# Mutating a minibinder against a PPC domain-containing protein

The target was a PPC domain-containing protein from Pseudomonadota, possibly a single domain of a longer chain. Its binding site consisted mostly of loops, with a few strand residues, and combined nonpolar side chains with charged ones.

Target sequence: MTLHANDTTTRDDHTPPIHVEEGRLGKLVMARLKPNQDLTESVEALCRQHGMKTAIVRGAIGSLIDAHLQYATPNGPREMEINGPGVEILNVFGEIGFSDGRGNPHPLQGVVADTDGKIFAGRFVRGANLSFITIEITLQEWVAVKQQEAVPA

Starting minibinder, 91 residues: SLEYKEAVAELKELVEEVIPELEEEYKGLDFSKPEDVKEFFKFVFGALSDWIDDNPGLAEQFVSYLLVEVAKPGRTVADMAKAMVEFVEMQ

Co-folded model of the target and the binder:
Amino acid sequence: MTLHANDTTTRDDHTPPIHVEEGRLGKLVMARLKPNQDLTESVEALCRQHGMKTAIVRGAIGSLIDAHLQYATPNGPREMEINGPGVEILNVFGEIGFSDGRGNPHPLQGVVADTDGKIFAGRFVRGANLSFITIEITLQEWVAVKQQEAVPA
Amino acid sequence: SLEYKEAVAELKELVEEVIPELEEEYKGLDFSKPEDVKEFFKFVFGALSDWIDDNPGLAEQFVSYLLVEVAKPGRTVADMAKAMVEFVEMQ
Repeated sequence: MTLHANDTTTRDDHTPPIHVEEGRLGKLVMARLKPNQDLTESVEALCRQHGMKTAIVRGAIGSLIDAHLQYATPNGPREMEINGPGVEILNVFGEIGFSDGRGNPHPLQGVVADTDGKIFAGRFVRGANLSFITIEITLQEWVAVKQQEAVPA
Repeated sequence: SLEYKEAVAELKELVEEVIPELEEEYKGLDFSKPEDVKEFFKFVFGALSDWIDDNPGLAEQFVSYLLVEVAKPGRTVADMAKAMVEFVEMQ
């Protein structure tokens, strides 16, 4: 999980070394996905539909036809397919509208269970995690209270 | 309840609507292959997506029934079409 581009602050005077940005809660959106809708694409669409520039996925529950997860290894990222139908979502979290230093969006990540109850964790591969029956998603808009200074858009 | 009866009646209509396309376009599915099981459910649940969203409790029962039926050896698309009708009639 990454909130502020996963950097630790190194600039300091007499404050903690951790970089901090303040925010406030914006609108709260709860939605239910229909069968065959992709988890990540749907979250992105919900943010656009509700005018949320930045948001935090507070959670999701439901099931996927299959789960397609990516995880880091010493030899680079690898994908894992968890066969369904009906892979249970135990948790989904992530950030929408934040990116790494190269402009790449952070993927959603979380935990699923296969049909035997075996647990898997990773990052959800965009476009490859379709709702089986429904997925209920909770989104919370993040509204920056104090931005880092003087970076015009 | 009246809401339950209406949900069952709507499911009946949707099942009757879905079966001709299911048997025409998907007749060759082989349920011993996991990808074909998923293709069956993608089609049926896609077609019934609004009903599923409106009736989550009954939808869960329908899904559970079909998952048991599709796992039985030798099931064909025609067998699954019959199973869908049987579920409706049991309600």

On the target, Pro35, Ile65, Pro85, Phe132 and Ile133 supplied the nonpolar surface, Arg32 and Lys34 the positive charge, and Asp66 and Glu81 the negative charge. The starting binder met this site mainly through helix 2, with some help from helix 3. All structures here were modelled, so every effect on binding is a prediction and not a measurement.

Each candidate was made from the best design so far, called the template. Mutations always refer to binder residues.

## 1. Val63→Arg

Val63, on helix 3, rested against target Phe132 and Ile133. Due to Val63→Arg, the predicted interaction was reinforced, and this candidate became the template.

Arginine kept both partners. Elsewhere, binder Phe45 reached target Ile133, binder Ser49 met target Lys34, and binder Leu67 met target Pro85. No salt bridge appeared, so the benefit may have come from arginine's long aliphatic stem and a resettling of the interface more than from its charge.

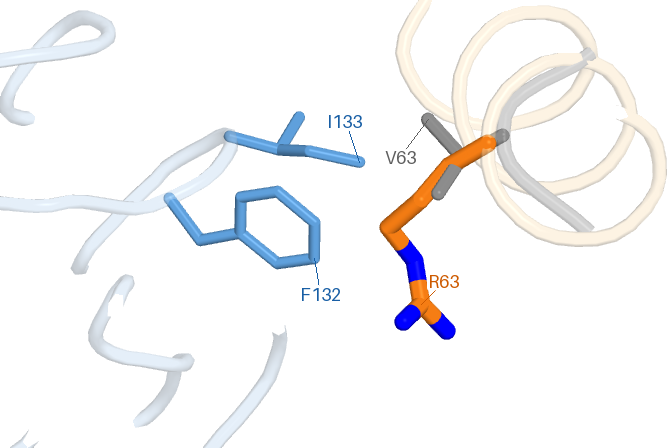
Val63→Arg beside target Phe132 and Ile133, with the old side chain in gray, the new one in orange and target residues in blue. These views use one predicted model apiece and draw its polar contacts as dashes; only those that persist from model to model count as bonds in the text.

## 2. Asp53→Asn + Arg63→Leu

Asp53, on helix 2, made a salt bridge and a backbone hydrogen bond with target Arg32 and leaned on target Lys34. Arg63 lay against target Phe132 and Ile133. Under Asp53→Asn + Arg63→Leu, predicted affinity went down, and the template stayed.

Asn53 retained only target Lys34, and Leu63 only target Ile133. Packing around target Pro85 was rearranged, and binder Lys38 lost its salt bridge to target Glu81. Letting go of Arg32 or Phe132 could explain the decline, but the two mutations were not tested separately.

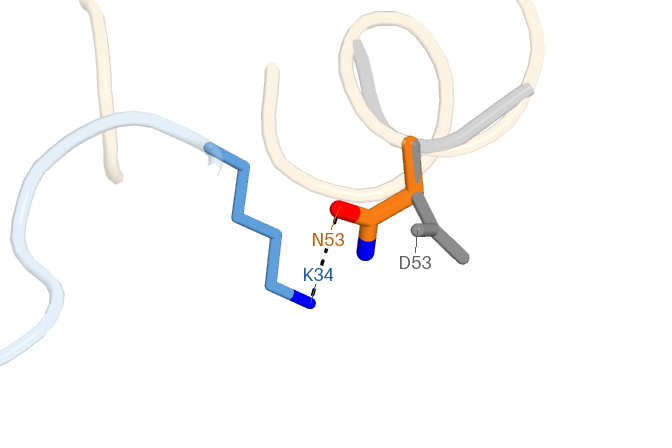
Asp53→Asn near target Lys34, with the old binder laid onto the new pose.

## 3. Phe45→Asn

Phe45, on helix 2, touched target Pro35, Phe132 and Ile133. Introducing Phe45→Asn brought a steep decline in predicted binding, and the mutation was dropped.

The binder could no longer be placed reliably, so any new contacts were uncertain. A small polar amide was probably a poor substitute for an aromatic ring among these nonpolar residues.

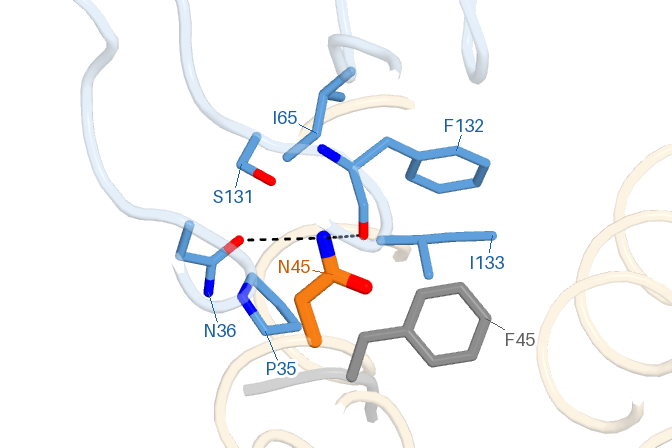
Phe45→Asn among target Pro35, Asn36, Ile65, Ser131, Phe132 and Ile133.

## 4. Asp50→Trp + Asp53→Glu

These helix 2 aspartates formed salt bridges, Asp50 with target Lys34 and Asp53 with target Arg32. Computationally, the binder carrying Asp50→Trp + Asp53→Glu bound comparably to the template, which was retained.

Trp50 found no stable partner. Glu53 kept the backbone hydrogen bond to target Arg32 but moved its salt bridge to target Lys34. The longer acid may have taken over the role of Asp50, although opposing effects could also have cancelled.

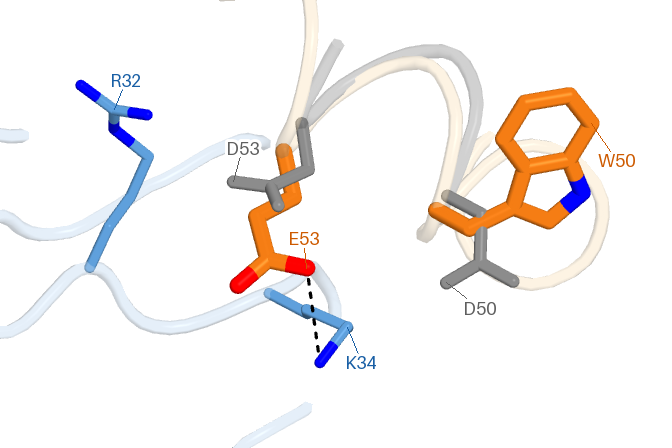
Asp50→Trp + Asp53→Glu beside target Arg32 and Lys34.

## 5. Asp53→Trp

The template still had Asp53, paired with target Arg32 and touching target Lys34. Asp53→Trp gave a better predicted binder, which became the template.

Tryptophan gave up the salt bridge but kept the backbone hydrogen bond, added a hydrogen bond to the backbone of Arg32, and lay against both Arg32 and Lys34. Arginine and lysine have long carbon stems that a broad indole ring can cover. That packing and the added bond probably outweighed the lost charge pair.

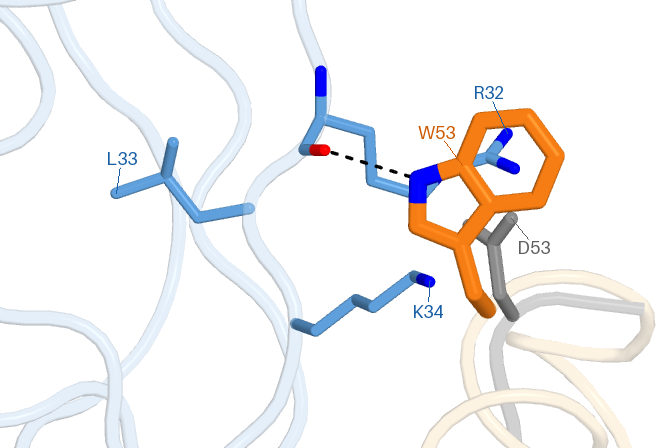
Asp53→Trp alongside target Arg32, Leu33 and Lys34.

## 6. Arg63→Phe

Arg63 contacted target Phe132 and Ile133 from helix 3. With Arg63→Phe, the modelled strength of the interaction was essentially undisturbed, and arginine stayed.

Phe63 touched only Ile133. Binder Phe45 picked up target Asn36 and Ile65, while binder Ser49 lost target Lys34. These shifts may have balanced out, and the tie suggested that position 63 did not need a positive charge.

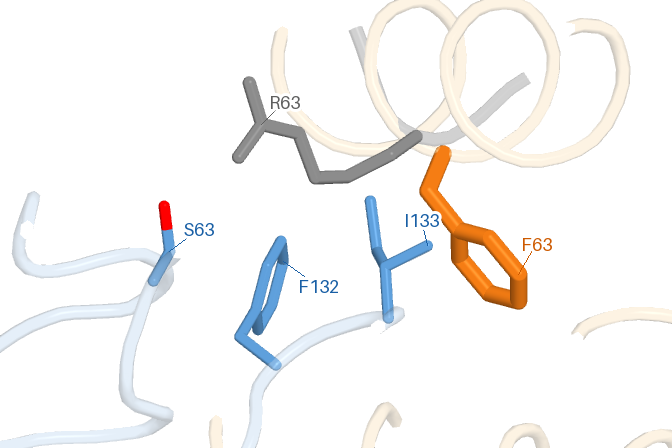
Binder Arg63→Phe near target Ser63, Phe132 and Ile133.

## 7. Leu67→Met

Leu67, on helix 3, sat against target Pro85 and Phe132. Under Leu67→Met, computed affinity held steady, and the template kept leucine.

Methionine reached the same residues. Being nonpolar and of similar size, it presumably filled the space about equally well.

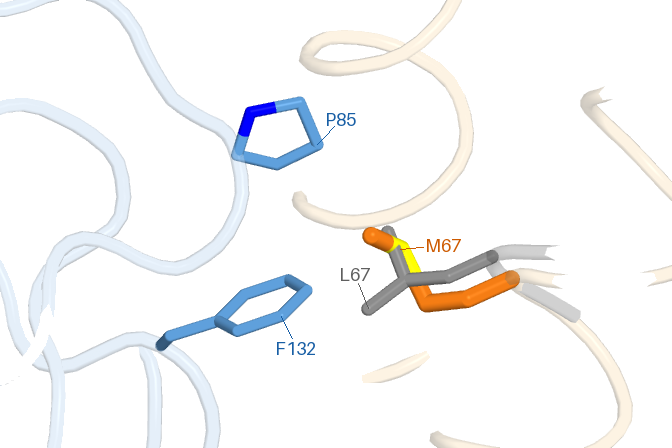
Leu67→Met next to target Pro85 and Phe132.

## 8. Phe45→Pro + Arg63→Ile

Phe45 and Arg63 both touched target Phe132 and Ile133, and Phe45 also met target Pro35. Introducing Phe45→Pro + Arg63→Ile produced an improvement in predicted binding, and both mutations were carried forward.

Pro45 touched only Pro35, while Ile63 held Phe132 and Ile133. Binder Lys42 gained packing against target Asn36, and binder Lys38 lost it with target Ile65. Isoleucine plausibly suited the nonpolar patch, and proline, which often bends a helix, may have adjusted how helix 2 sat. Neither could be credited alone.

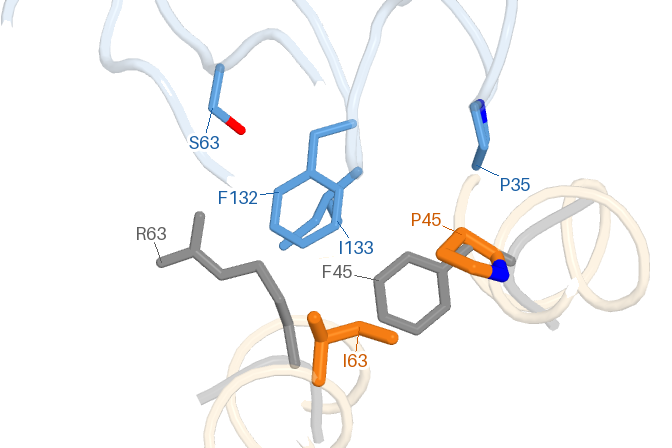
Phe45→Pro + Arg63→Ile with target Pro35, Ser63, Phe132 and Ile133.

## 9. Pro45→Asn

Pro45 had target Pro35 as its sole partner. Computationally, the binder carrying Pro45→Asn bound unfavorably compared with the template and was set aside.

Asn45 touched target Pro35 and Asn36 and formed hydrogen bonds with Asn36 and the backbone of target Ser131, while binder Lys42 stopped packing against Asn36. The new bonds may not have repaid the cost of stripping water from the amide, or proline's effect on the backbone may have mattered more.

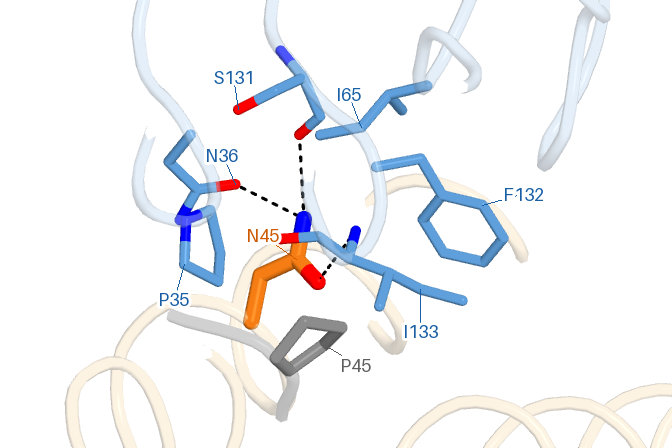
Pro45→Asn among target Pro35, Asn36, Ile65, Ser131, Phe132 and Ile133.

## 10. Phe41→Ala

Phe41, on helix 2, lay against target Pro85 and Phe132. Phe41→Ala made no real change in predicted binding, and phenylalanine remained.

Alanine still touched both residues. Binder Pro45 now reached target Phe132, and binder Glu60 reached target Ile133. The ring therefore seemed dispensable, perhaps because the surrounding interface closed in to compensate.

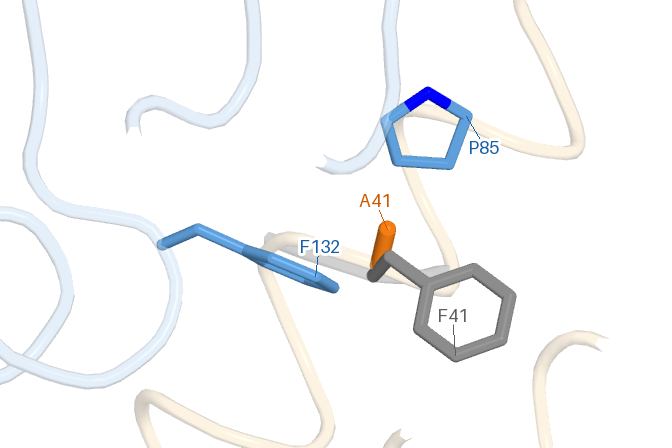
Phe41→Ala facing target Pro85 and Phe132.

## 11. Pro45→Thr + Leu67→Phe

Pro45 rested on target Pro35, and Leu67 on target Pro85 and Phe132. Due to Pro45→Thr + Leu67→Phe, the predicted interaction was severely undermined, and neither mutation was kept.

Thr45 held on to Pro35, but Phe67 touched only Pro85. Along helix 2, Lys38 lost its salt bridge to target Glu81, Phe41 left target Pro85, and Lys42 lost its backbone hydrogen bond to target Asn36. The bulkier ring, the removal of proline or both may have displaced the helix.

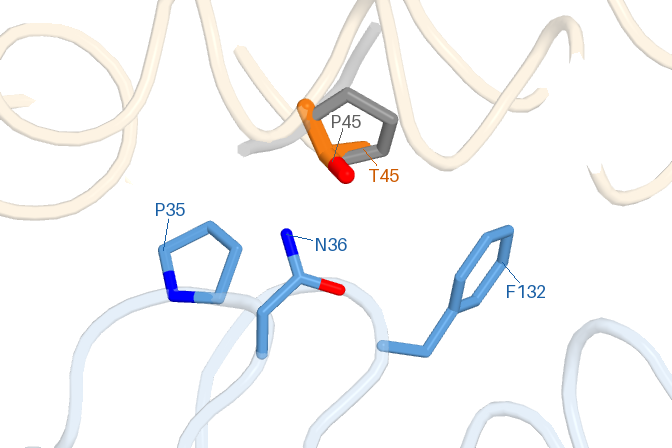
Pro45→Thr near target Pro35, Asn36 and Phe132.

## 12. Pro45→Ile

Pro45, with its contact to target Pro35, was here replaced alone. Under Pro45→Ile, expected affinity fell, so proline stayed.

Isoleucine reached target Pro35, Ile65 and Phe132. However, binder Lys38 again lost target Glu81, and binder Lys42 lost both its hydrogen bond and its packing with target Asn36. Wider nonpolar contact apparently came at the expense of nearby polar interactions, consistent with proline helping to position helix 2.

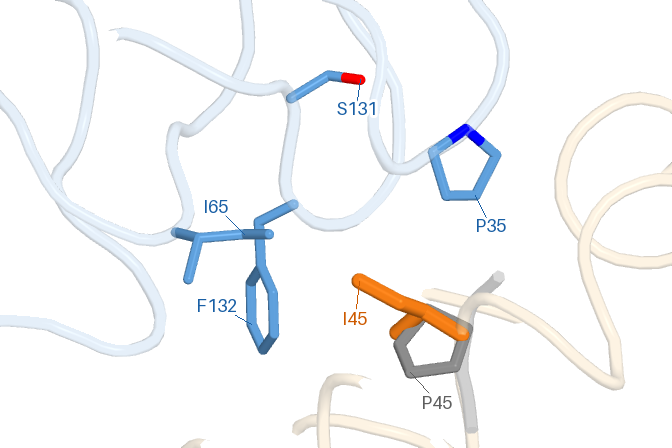
Pro45→Ile with target Pro35, Ile65, Ser131 and Phe132.

## 13. Phe41→Leu + Ser49→Val

On helix 2, Phe41 touched target Pro85 and Phe132, and Ser49 touched target Lys34 and Pro35. Introducing Phe41→Leu + Ser49→Val led to a large decline in computed binding, leaving the template unchanged.

Leu41 kept only Pro85, while Val49 kept both of serine's partners. Binder Val37 left target Pro85, and target Arg32 lost its contact with binder Pro56 and the hydrogen bond between its backbone and binder Trp53. Since alanine had been tolerated at 41, crowding by the branched valine was a plausible cause, though leucine could not be excluded.

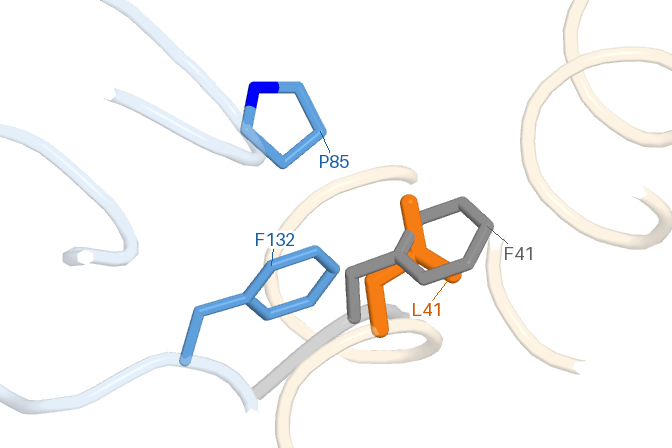
Phe41→Leu beside target Pro85 and Phe132.

## 14. Asp50→Ser + Ala59→Leu

Asp50 formed a salt bridge with target Lys34, while Ala59, on helix 3, only grazed target Ile133. Computationally, the binder carrying Asp50→Ser + Ala59→Leu bound far less favorably than the template and was discarded.

Ser50 hardly reached Lys34, Leu59 pressed against Ile133, and binder Trp53 lost its hydrogen bond to the backbone of target Arg32. Unlike in candidate 4, no other acid took over the salt bridge. That loss, or leucine wedging the surfaces apart, may have caused the drop.

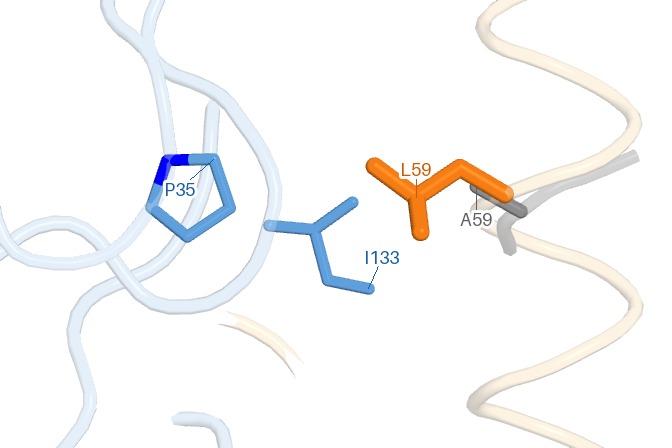
Ala59→Leu near target Pro35 and Ile133.

## 15. Ser49→Phe

Ser49 sat close against target Lys34 and Pro35. Ser49→Phe gave a much worse predicted binder, and serine was retained.

Phenylalanine touched the same residues, but binder Pro56 came away from target Arg32. The contacts alone did not explain so large an effect. Together with candidate 13, it suggested that position 49 had little spare room.

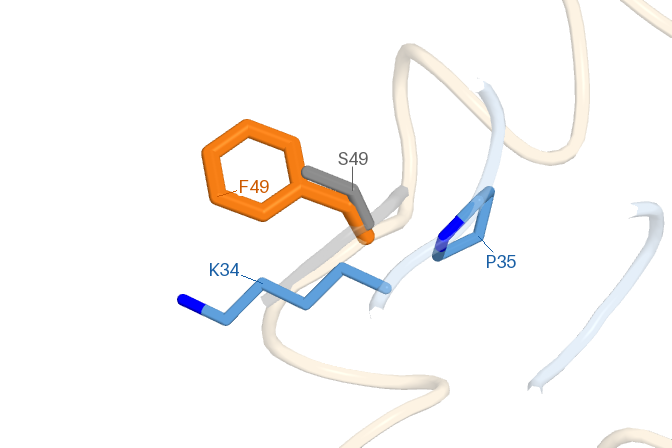
Ser49→Phe next to target Lys34 and Pro35.

## 16. Ile52→Ser

Ile52, on helix 2, spanned target Pro35 and Ile133. Due to Ile52→Ser, the modelled interaction was greatly weakened, and the template stood.

Serine reached only Pro35. Binder Pro45 gained target Phe132, but binder Ser49 lost target Pro35 and binder Pro56 lost target Arg32. The short polar side chain probably left a gap over nonpolar surface and loosened the packing nearby.

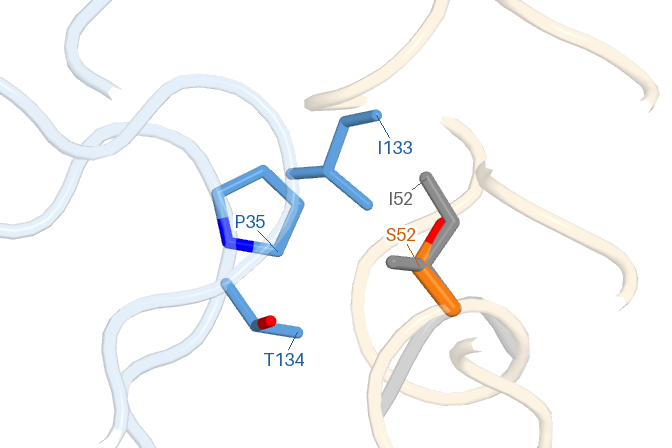
Ile52→Ser with target Pro35, Ile133 and Thr134.

## The final design and what the target favored

The best design was candidate 8, which differed from the start by Phe45→Pro + Asp53→Trp + Val63→Ile. It was predicted to bind far better than the starting binder, and its interface was modelled with confidence.

Final sequence: SLEYKEAVAELKELVEEVIPELEEEYKGLDFSKPEDVKEFFKFVPGALSDWIWDNPGLAEQFISYLLVEVAKPGRTVADMAKAMVEFVEMQ

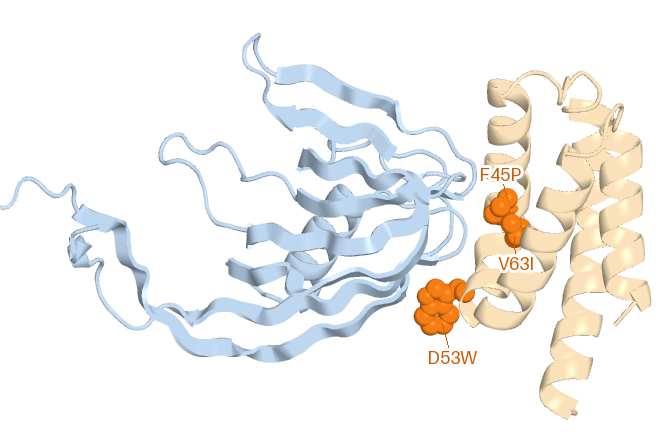
The whole final complex, with the target in pale blue, the binder in pale orange and side chains that differ from the start as orange spheres.

The predictions favored nonpolar cover for target Pro35, Pro85, Phe132 and Ile133, supplied by binder Ile52, Ile63 and Leu67 with support from Val37 and Phe41. Position 67 accepted methionine and position 41 alanine, while arginine and phenylalanine performed alike at 63. At 45, proline was preferred to asparagine or isoleucine, even though both touched more of the target.

Against target Arg32 and Lys34, the predictions favored tryptophan at binder position 53 and a small residue at 49, probably with an acid such as Asp50 within reach of the lysine. The best design also kept binder Lys38 paired with target Asp66 and Glu81, and the backbone of binder Lys42 bonded to target Asn36, though neither lysine was mutated.

The changes to avoid, by these predictions, were a bulky ring at 49, a small polar residue at 52 and asparagine at 45. Larger side chains at 59 and 67 were also suspect, but the evidence against them came only from paired mutations.